Student: The target is a bacterial phosphotransferase system EIIB component type 2/3 domain-containing protein.

Target sequence: MATSIPASSVDTIIFACEAGIGSSIMGVNALKKKLKAAGLSVNVIHKPVRAVPASAKVVVAHKGLADFARKQAPNAVVIAFSQFLNDPVFDKIVESLKTGGDLMEAR

Starting minibinder: SNEFEEFLRKAKRGERSDEDMEDFIDAFELMRELFENGEVPPAYPDENERYYREMRRAAEEVRRILERRRS

Structure prediction before any mutation:
Amino acid sequence: MATSIPASSVDTIIFACEAGIGSSIMGVNALKKKLKAAGLSVNVIHKPVRAVPASAKVVVAHKGLADFARKQAPNAVVIAFSQFLNDPVFDKIVESLKTGGDLMEAR
Amino acid sequence: SNEFEEFLRKAKRGERSDEDMEDFIDAFELMRELFENGEVPPAYPDENERYYREMRRAAEEVRRILERRRS
Repeated sequence: MATSIPASSVDTIIFACEAGIGSSIMGVNALKKKLKAAGLSVNVIHKPVRAVPASAKVVVAHKGLADFARKQAPNAVVIAFSQFLNDPVFDKIVESLKTGGDLMEAR
Repeated sequence: SNEFEEFLRKAKRGERSDEDMEDFIDAFELMRELFENGEVPPAYPDENERYYREMRRAAEEVRRILERRRS
């Protein structure tokens, strides 16, 4: 069970959505902007949750999709958020990537 | 009935900062870019088009709110 992953091993974050592009675009935008502002080259790829590959390492998903995301990618660290516009968890993700710490699951 | 309309309602009530409104507009510009570049995930094309139209409408209103504040 993956509860954390070394941030140094992460080059891609899957942002999982219910249907593709919808309200999650606000979170995708926030995370992309924060990564760019921090000088980080980590790629954010948005996908419908049912299309999340089993090999995914890190999945960001609304809390209502988090269990589905865990089933899709059982070895991934799944980081749930509750606020589409700008959830504090996005800042925590960027901080971990900046400092070389671990990305931690969030429920 | 959706997150875009909820954002707009709060913005009209003065419950969204200028920064929040700029971020919303930036998010819409990202969505528009994805649609124009053909980078929209292929599942649920009707839902994607509906979300795009709804967000465009909300962003137009948000932009008007910001413009009134800056004038």

All structures and binding effects here are computed predictions, not measurements.

What happens with M31V and M55L together?

Tutor: They are expected to hurt badly. Both binder methionines lie against target Ile25, and Met31 also reaches target Ile21. The mutant has no reliable bound structure. Shorter side chains may fill this hydrophobic patch poorly, though neither substitution can be blamed alone.

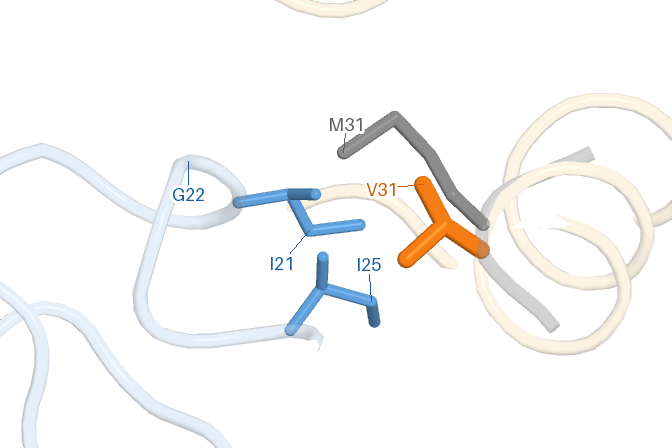
M31V is overlaid on the parent's pose near target Ile21, Gly22 and Ile25, with the old side chain gray, the new one orange and target residues blue. These views use one predicted model apiece and draw its polar contacts as dashes; a bond that most other predictions lack is treated as absent in the text.

Student: What about L34D, in helix 2?

Tutor: That is expected to hurt. Binder Leu34 rests on target Ile21 and His46, whereas aspartate only hydrogen-bonds to the histidine. The bond probably cannot repay placing a charge on a largely nonpolar surface.

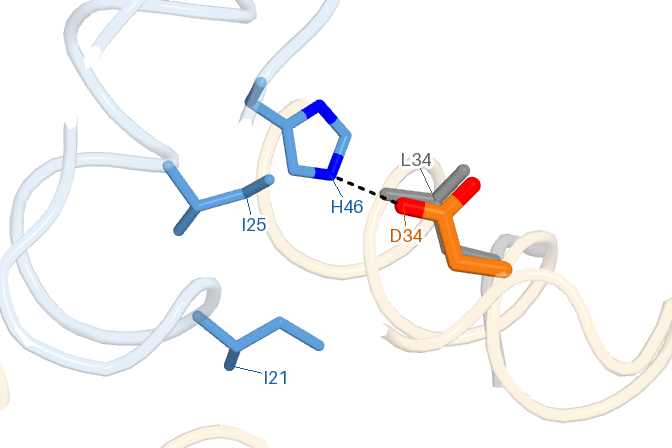
L34D is shown with target Ile21, Ile25 and His46.

Student: And L34R with V40L?

Tutor: This pair is also expected to hurt. Binder Arg34 meets target Ile25 and hydrogen-bonds to His46, but may be repelled by nearby target Lys32. Both substituted positions lose their hold on target Ile21.

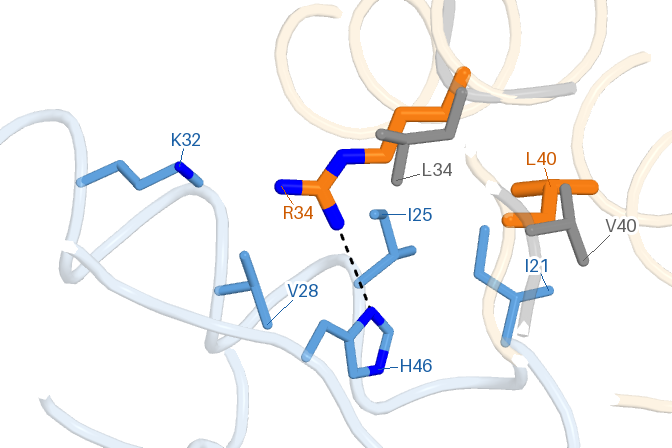
L34R and V40L appear with target Ile21, Ile25, Val28, Lys32 and His46.

Student: How do F24R and Y44E fare?

Tutor: They are expected to hurt greatly, leaving the binder's placement uncertain. In the parent sequence, Phe24 covers target Met26, while loop residue Tyr44 touches target Ala19 and Arg50 and hydrogen-bonds to the latter. Exchanging two aromatic rings for charges plausibly sacrifices that packing.

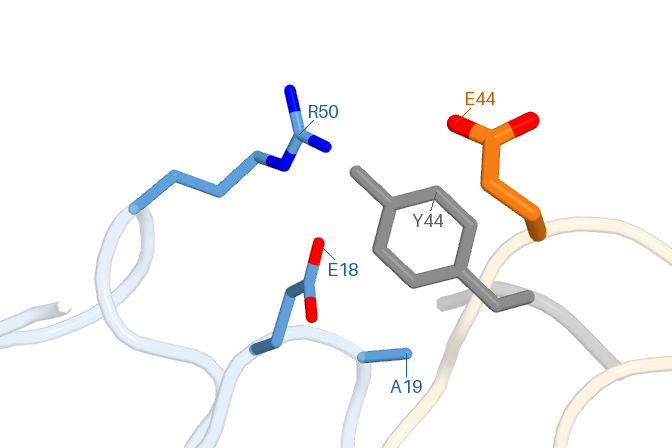
Y44E is overlaid on the parent's pose near target Glu18, Ala19 and Arg50.

Student: What do L34V and P41N do?

Tutor: They are expected to hurt severely, and no dependable complex emerges. Binder Pro41 normally nestles against target Gly20, Ile21, His46 and Pro48. Losing its rigid ring may loosen the loop, although shortening binder residue 34 could matter too.

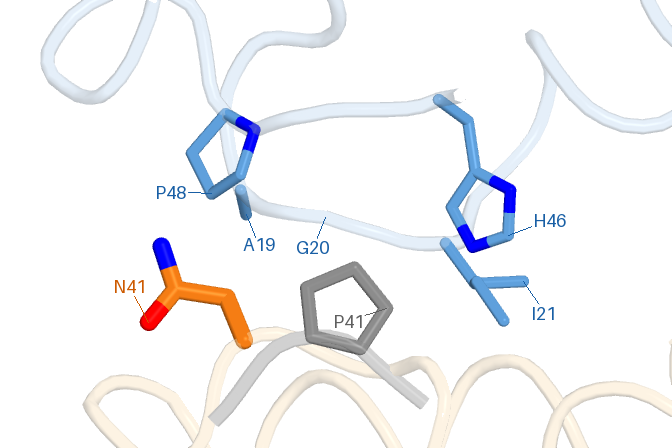
P41N is overlaid on the parent's pose near target Gly20, Ile21, His46 and Pro48.

Student: What about D20E?

Tutor: It is expected to make little difference, so the parent sequence stays. Either acidic side chain leans on target Leu85 from helix 2.

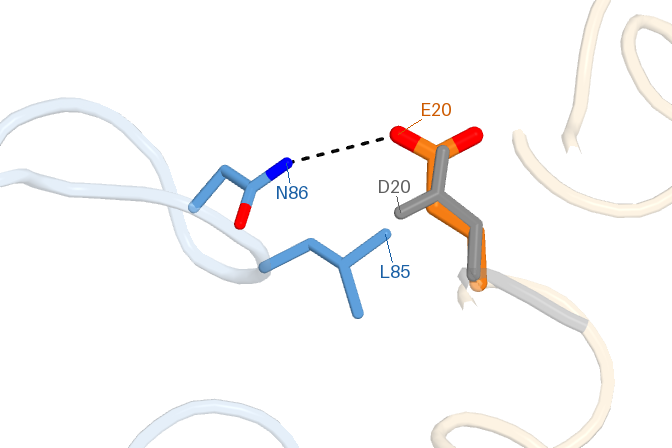
D20E is shown with target Leu85 and Asn86.

Student: And D20L with L34S?

Tutor: Together they are expected to hurt. Binder Leu20 fails to stay on target Leu85, and Ser34 leaves target Ile21 and only grazes His46. Lost packing at either site could be responsible.

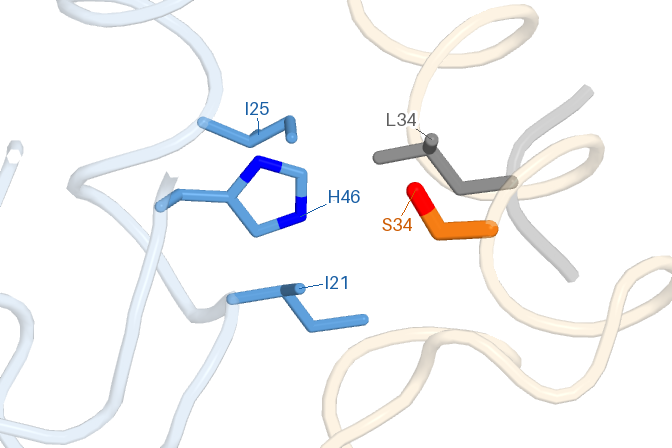
L34S appears with target Ile21, Ile25 and His46.

Student: How does the mutant with F24Y and Y51M compare?

Tutor: No real change is expected, and it is not kept. Binder Tyr24 still covers target Met26, and binder Met51 still meets target Gly22. The hydrogen bond from binder Tyr44 to target Arg50 disappears, suggesting it is dispensable.

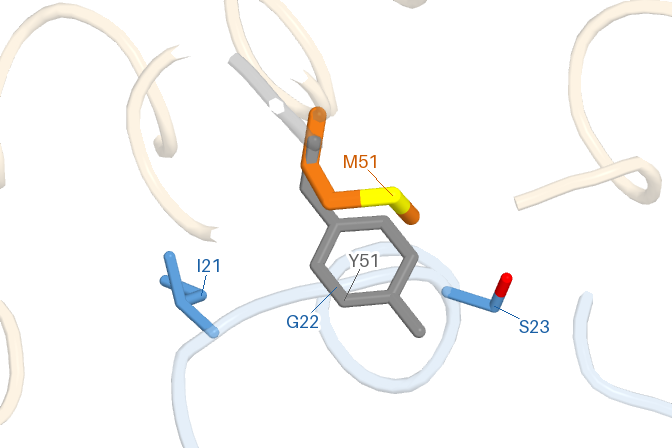
Y51M is shown with target Ile21, Gly22 and Ser23.

Student: What about E3L and F7E, in helix 1?

Tutor: These are expected to hurt. Binder Leu3 keeps target Ser23 and Phe84 and adds Met26, but binder Glu7 merely brushes target Met26 and Leu85. The old phenylalanine sat against that leucine, and its loss may outweigh the gain. The hydrogen bond to target Arg50 also goes.

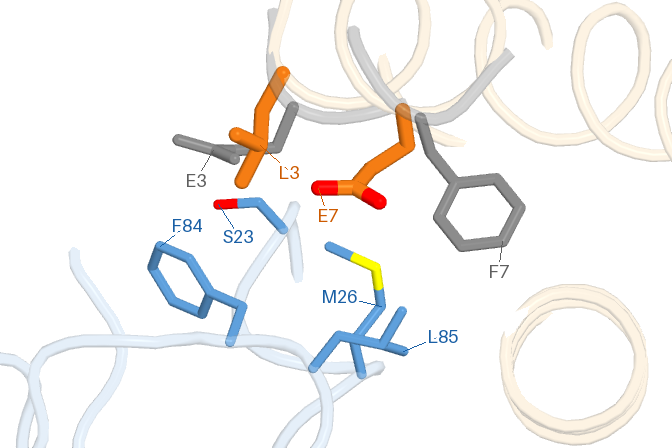
E3L and F7E appear with target Ser23, Met26, Phe84 and Leu85.

Student: What does A27V do?

Tutor: It is expected to hurt a great deal. Binder Ala27 sits where helix 2 meets target Met26 and Asn29, and the mutant cannot be placed reliably. There is probably too little room for a branched side chain.

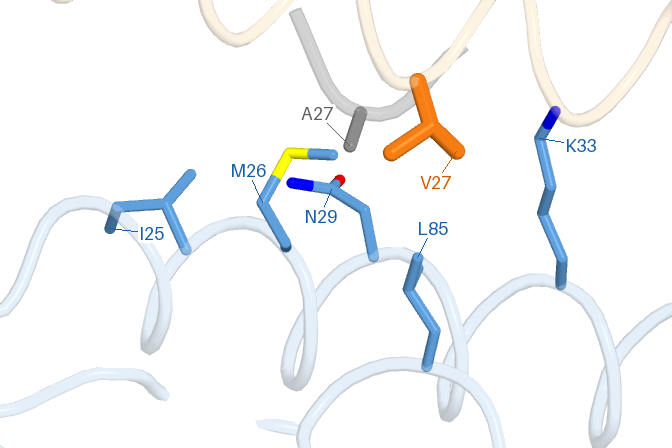
A27V is shown with target Ile25, Met26, Asn29, Lys33 and Leu85.

Student: And N48I, in helix 3?

Tutor: This substitution is expected to hurt. Binder Asn48 hydrogen-bonds to the backbone of target Ile21, while isoleucine offers that residue only nonpolar contact. With these neighbors, that seems a poor exchange.

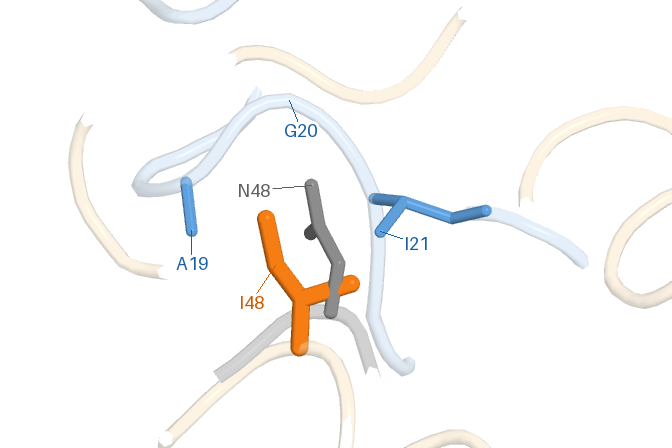
N48I appears with target Ala19, Gly20 and Ile21.

Student: What about D20E with L34I?

Tutor: The pair is expected to help, and this mutant becomes the parent sequence. Binder Glu20 keeps target Leu85, and Ile34 keeps target His46 but leaves Ile21. Binder Asn48 now touches target Ile21 and hydrogen-bonds to the backbone of Ala19. Since D20E alone is neutral, L34I probably matters, perhaps by reseating its neighbors while staying hydrophobic.

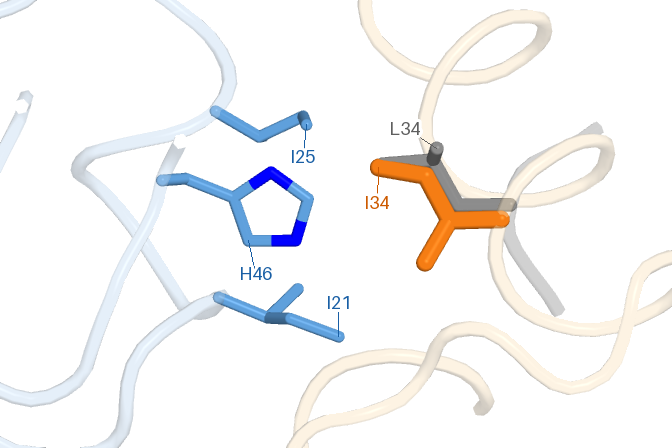
L34I is shown with target Ile21, Ile25 and His46.

Student: How do D26W and E39N fare?

Tutor: They are expected to hurt sharply, with no trustworthy bound arrangement. Binder Asp26 forms a salt bridge with target Lys33, while binder Glu39 hardly reaches target His46. Replacing the bridge with a bulky ring is the likelier cause, but it is not isolated.

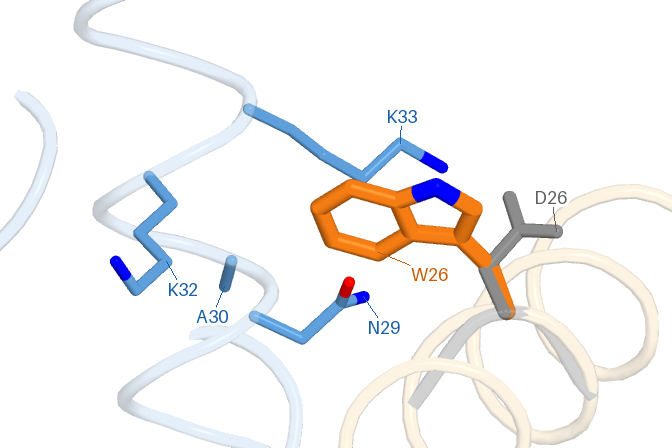
D26W is overlaid on the parent's pose near target Asn29, Ala30, Lys32 and Lys33.

Student: What does N48F do?

Tutor: It is expected to hurt. The ring touches target Ile21 but cannot hydrogen-bond to target Ala19. Binder Met31, Phe35 and Val40 all lose contact with that isoleucine, which suggests crowding.

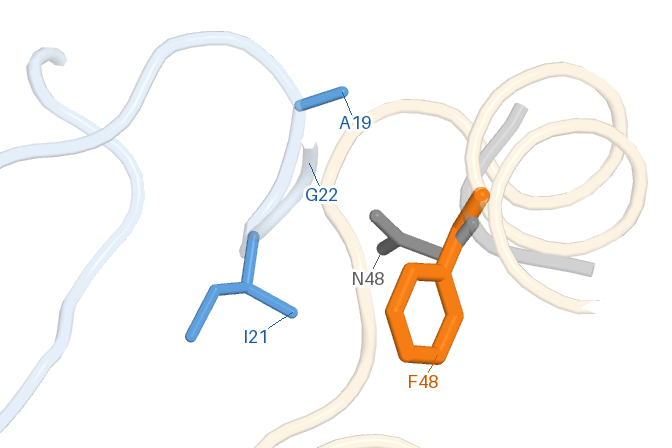
N48F appears with target Ala19, Ile21 and Gly22.

Student: And L30W with E47Q?

Tutor: This combination is expected to hurt badly, and its binding mode is unresolved. Binder Leu30 fits among target Ile25, Asn29 and Lys32, where tryptophan may be too large. Binder Glu47 touches target Ala19 near Glu18, so glutamine might ease repulsion, but the effects cannot be separated.

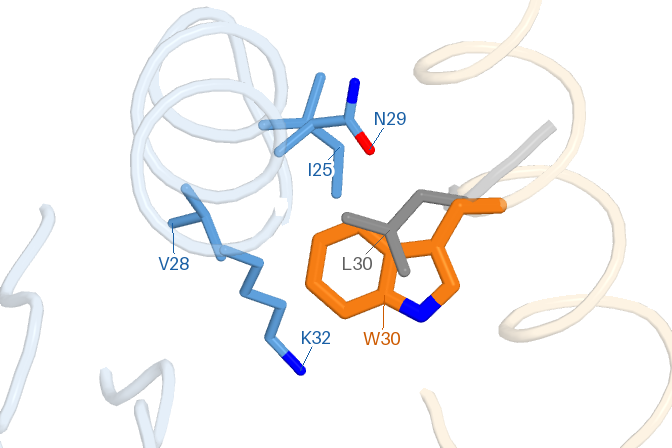
L30W is shown with target Ile25, Val28, Asn29 and Lys32.

Student: What about E36N?

Tutor: It is expected to be neutral, and the parent sequence stays. Neither side chain at this helix 2 position makes lasting contact with the target.

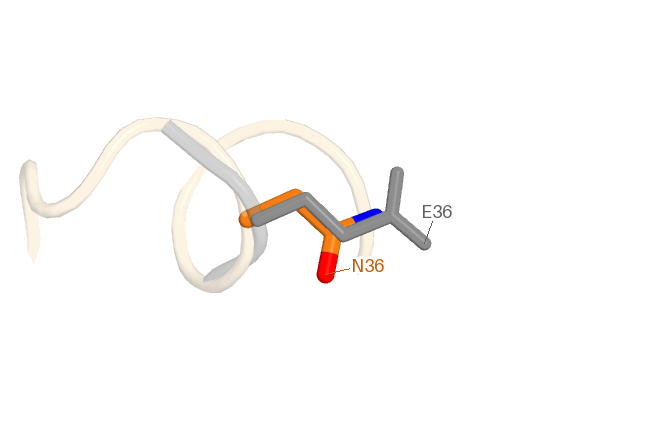
E36N is shown with no target residue close enough to draw.

Student: What happens with F35R and N48F together?

Tutor: They are expected to help, and both enter the parent sequence. Binder Phe48 lies on target Ile21, while binder residues 31, 35, 40 and 41 let go of it. N48F alone is unfavorable, so F35R makes the difference in this setting. Perhaps removing one ring makes room for the other, though the contacts alone do not explain the gain.

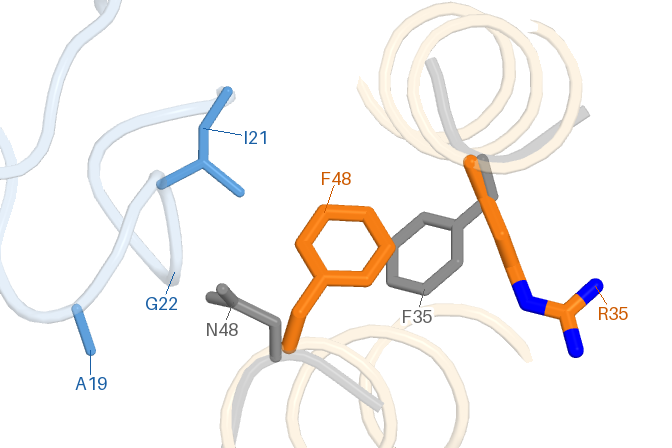
N48F and F35R appear with target Ala19, Ile21 and Gly22.

Student: And R16L?

Tutor: That is expected to hurt. Binder Arg16, in a loop, only skims target Leu85, and leucine makes no lasting contact. So small a change at the interface leaves the result unexplained.

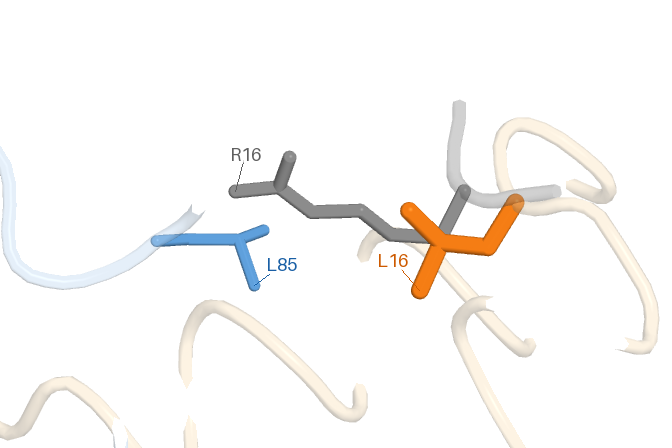
R16L is shown with target Leu85.

Student: How does Y51E fare?

Tutor: It is expected to help and is carried forward. Binder Glu51 meets target Gly22 from helix 3 as tyrosine did, and binder Pro41 regains target Ile21. Methionine here, alongside F24Y, changes little, so the charge may matter more than removing the ring.

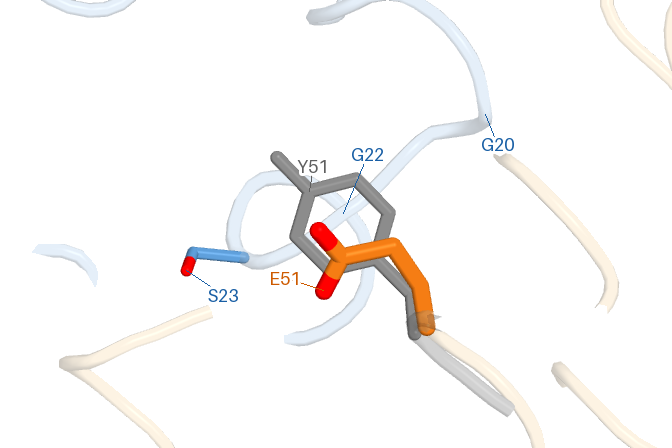
Y51E appears with target Gly20, Gly22 and Ser23.

Student: Which design is best overall?

Tutor: The one carrying D20E, L34I, F35R, N48F and Y51E. It is predicted to be far better than the start, with a confidently modelled interface.

Final sequence: SNEFEEFLRKAKRGERSDEEMEDFIDAFELMREIRENGEVPPAYPDEFEREYREMRRAAEEVRRILERRRS

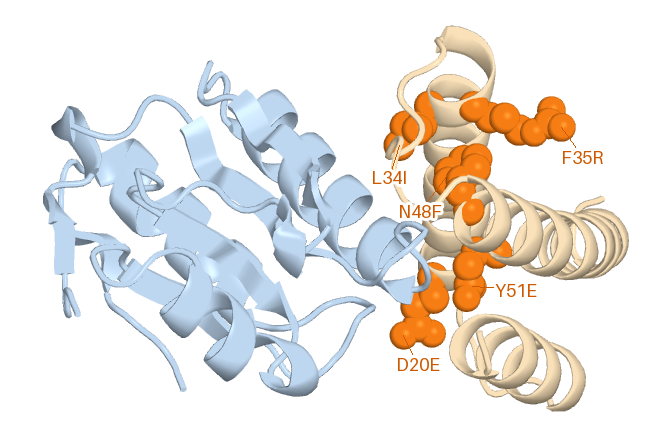
The whole final complex shows the target in pale blue and the binder in pale orange, with side chains that differ from the start as orange spheres.

Student: What does this target want from a binder?

Tutor: The predictions favor hydrophobic cover over target Ile21, Ile25 and Met26. In the final model, binder Ile34, Pro41 and Phe48 surround the first; Phe4, Leu30, Met31 and Met55 cover the second; and Phe4, Phe24 and Ala27 meet the third. Alongside, binder Phe7 and Glu20 rest on target Leu85, binder Tyr44 lies on target Ala19 and Pro48, and binder Asp23 and Asp26 form salt bridges with target Lys33.

On the binder, they favor a small residue at 27, isoleucine at 34, glutamate at 51, keeping Arg16, and phenylalanine at 48 when arginine replaces Phe35. They argue against branching at 27, polar residues at 34, and a large hydrophobic residue at 48 while Phe35 remains. Less certainly, because the evidence comes from paired substitutions, they discourage tryptophan at 26 or 30, charges replacing the rings at 7, 24 and 44, shortening Met31 and Met55, and losing Pro41.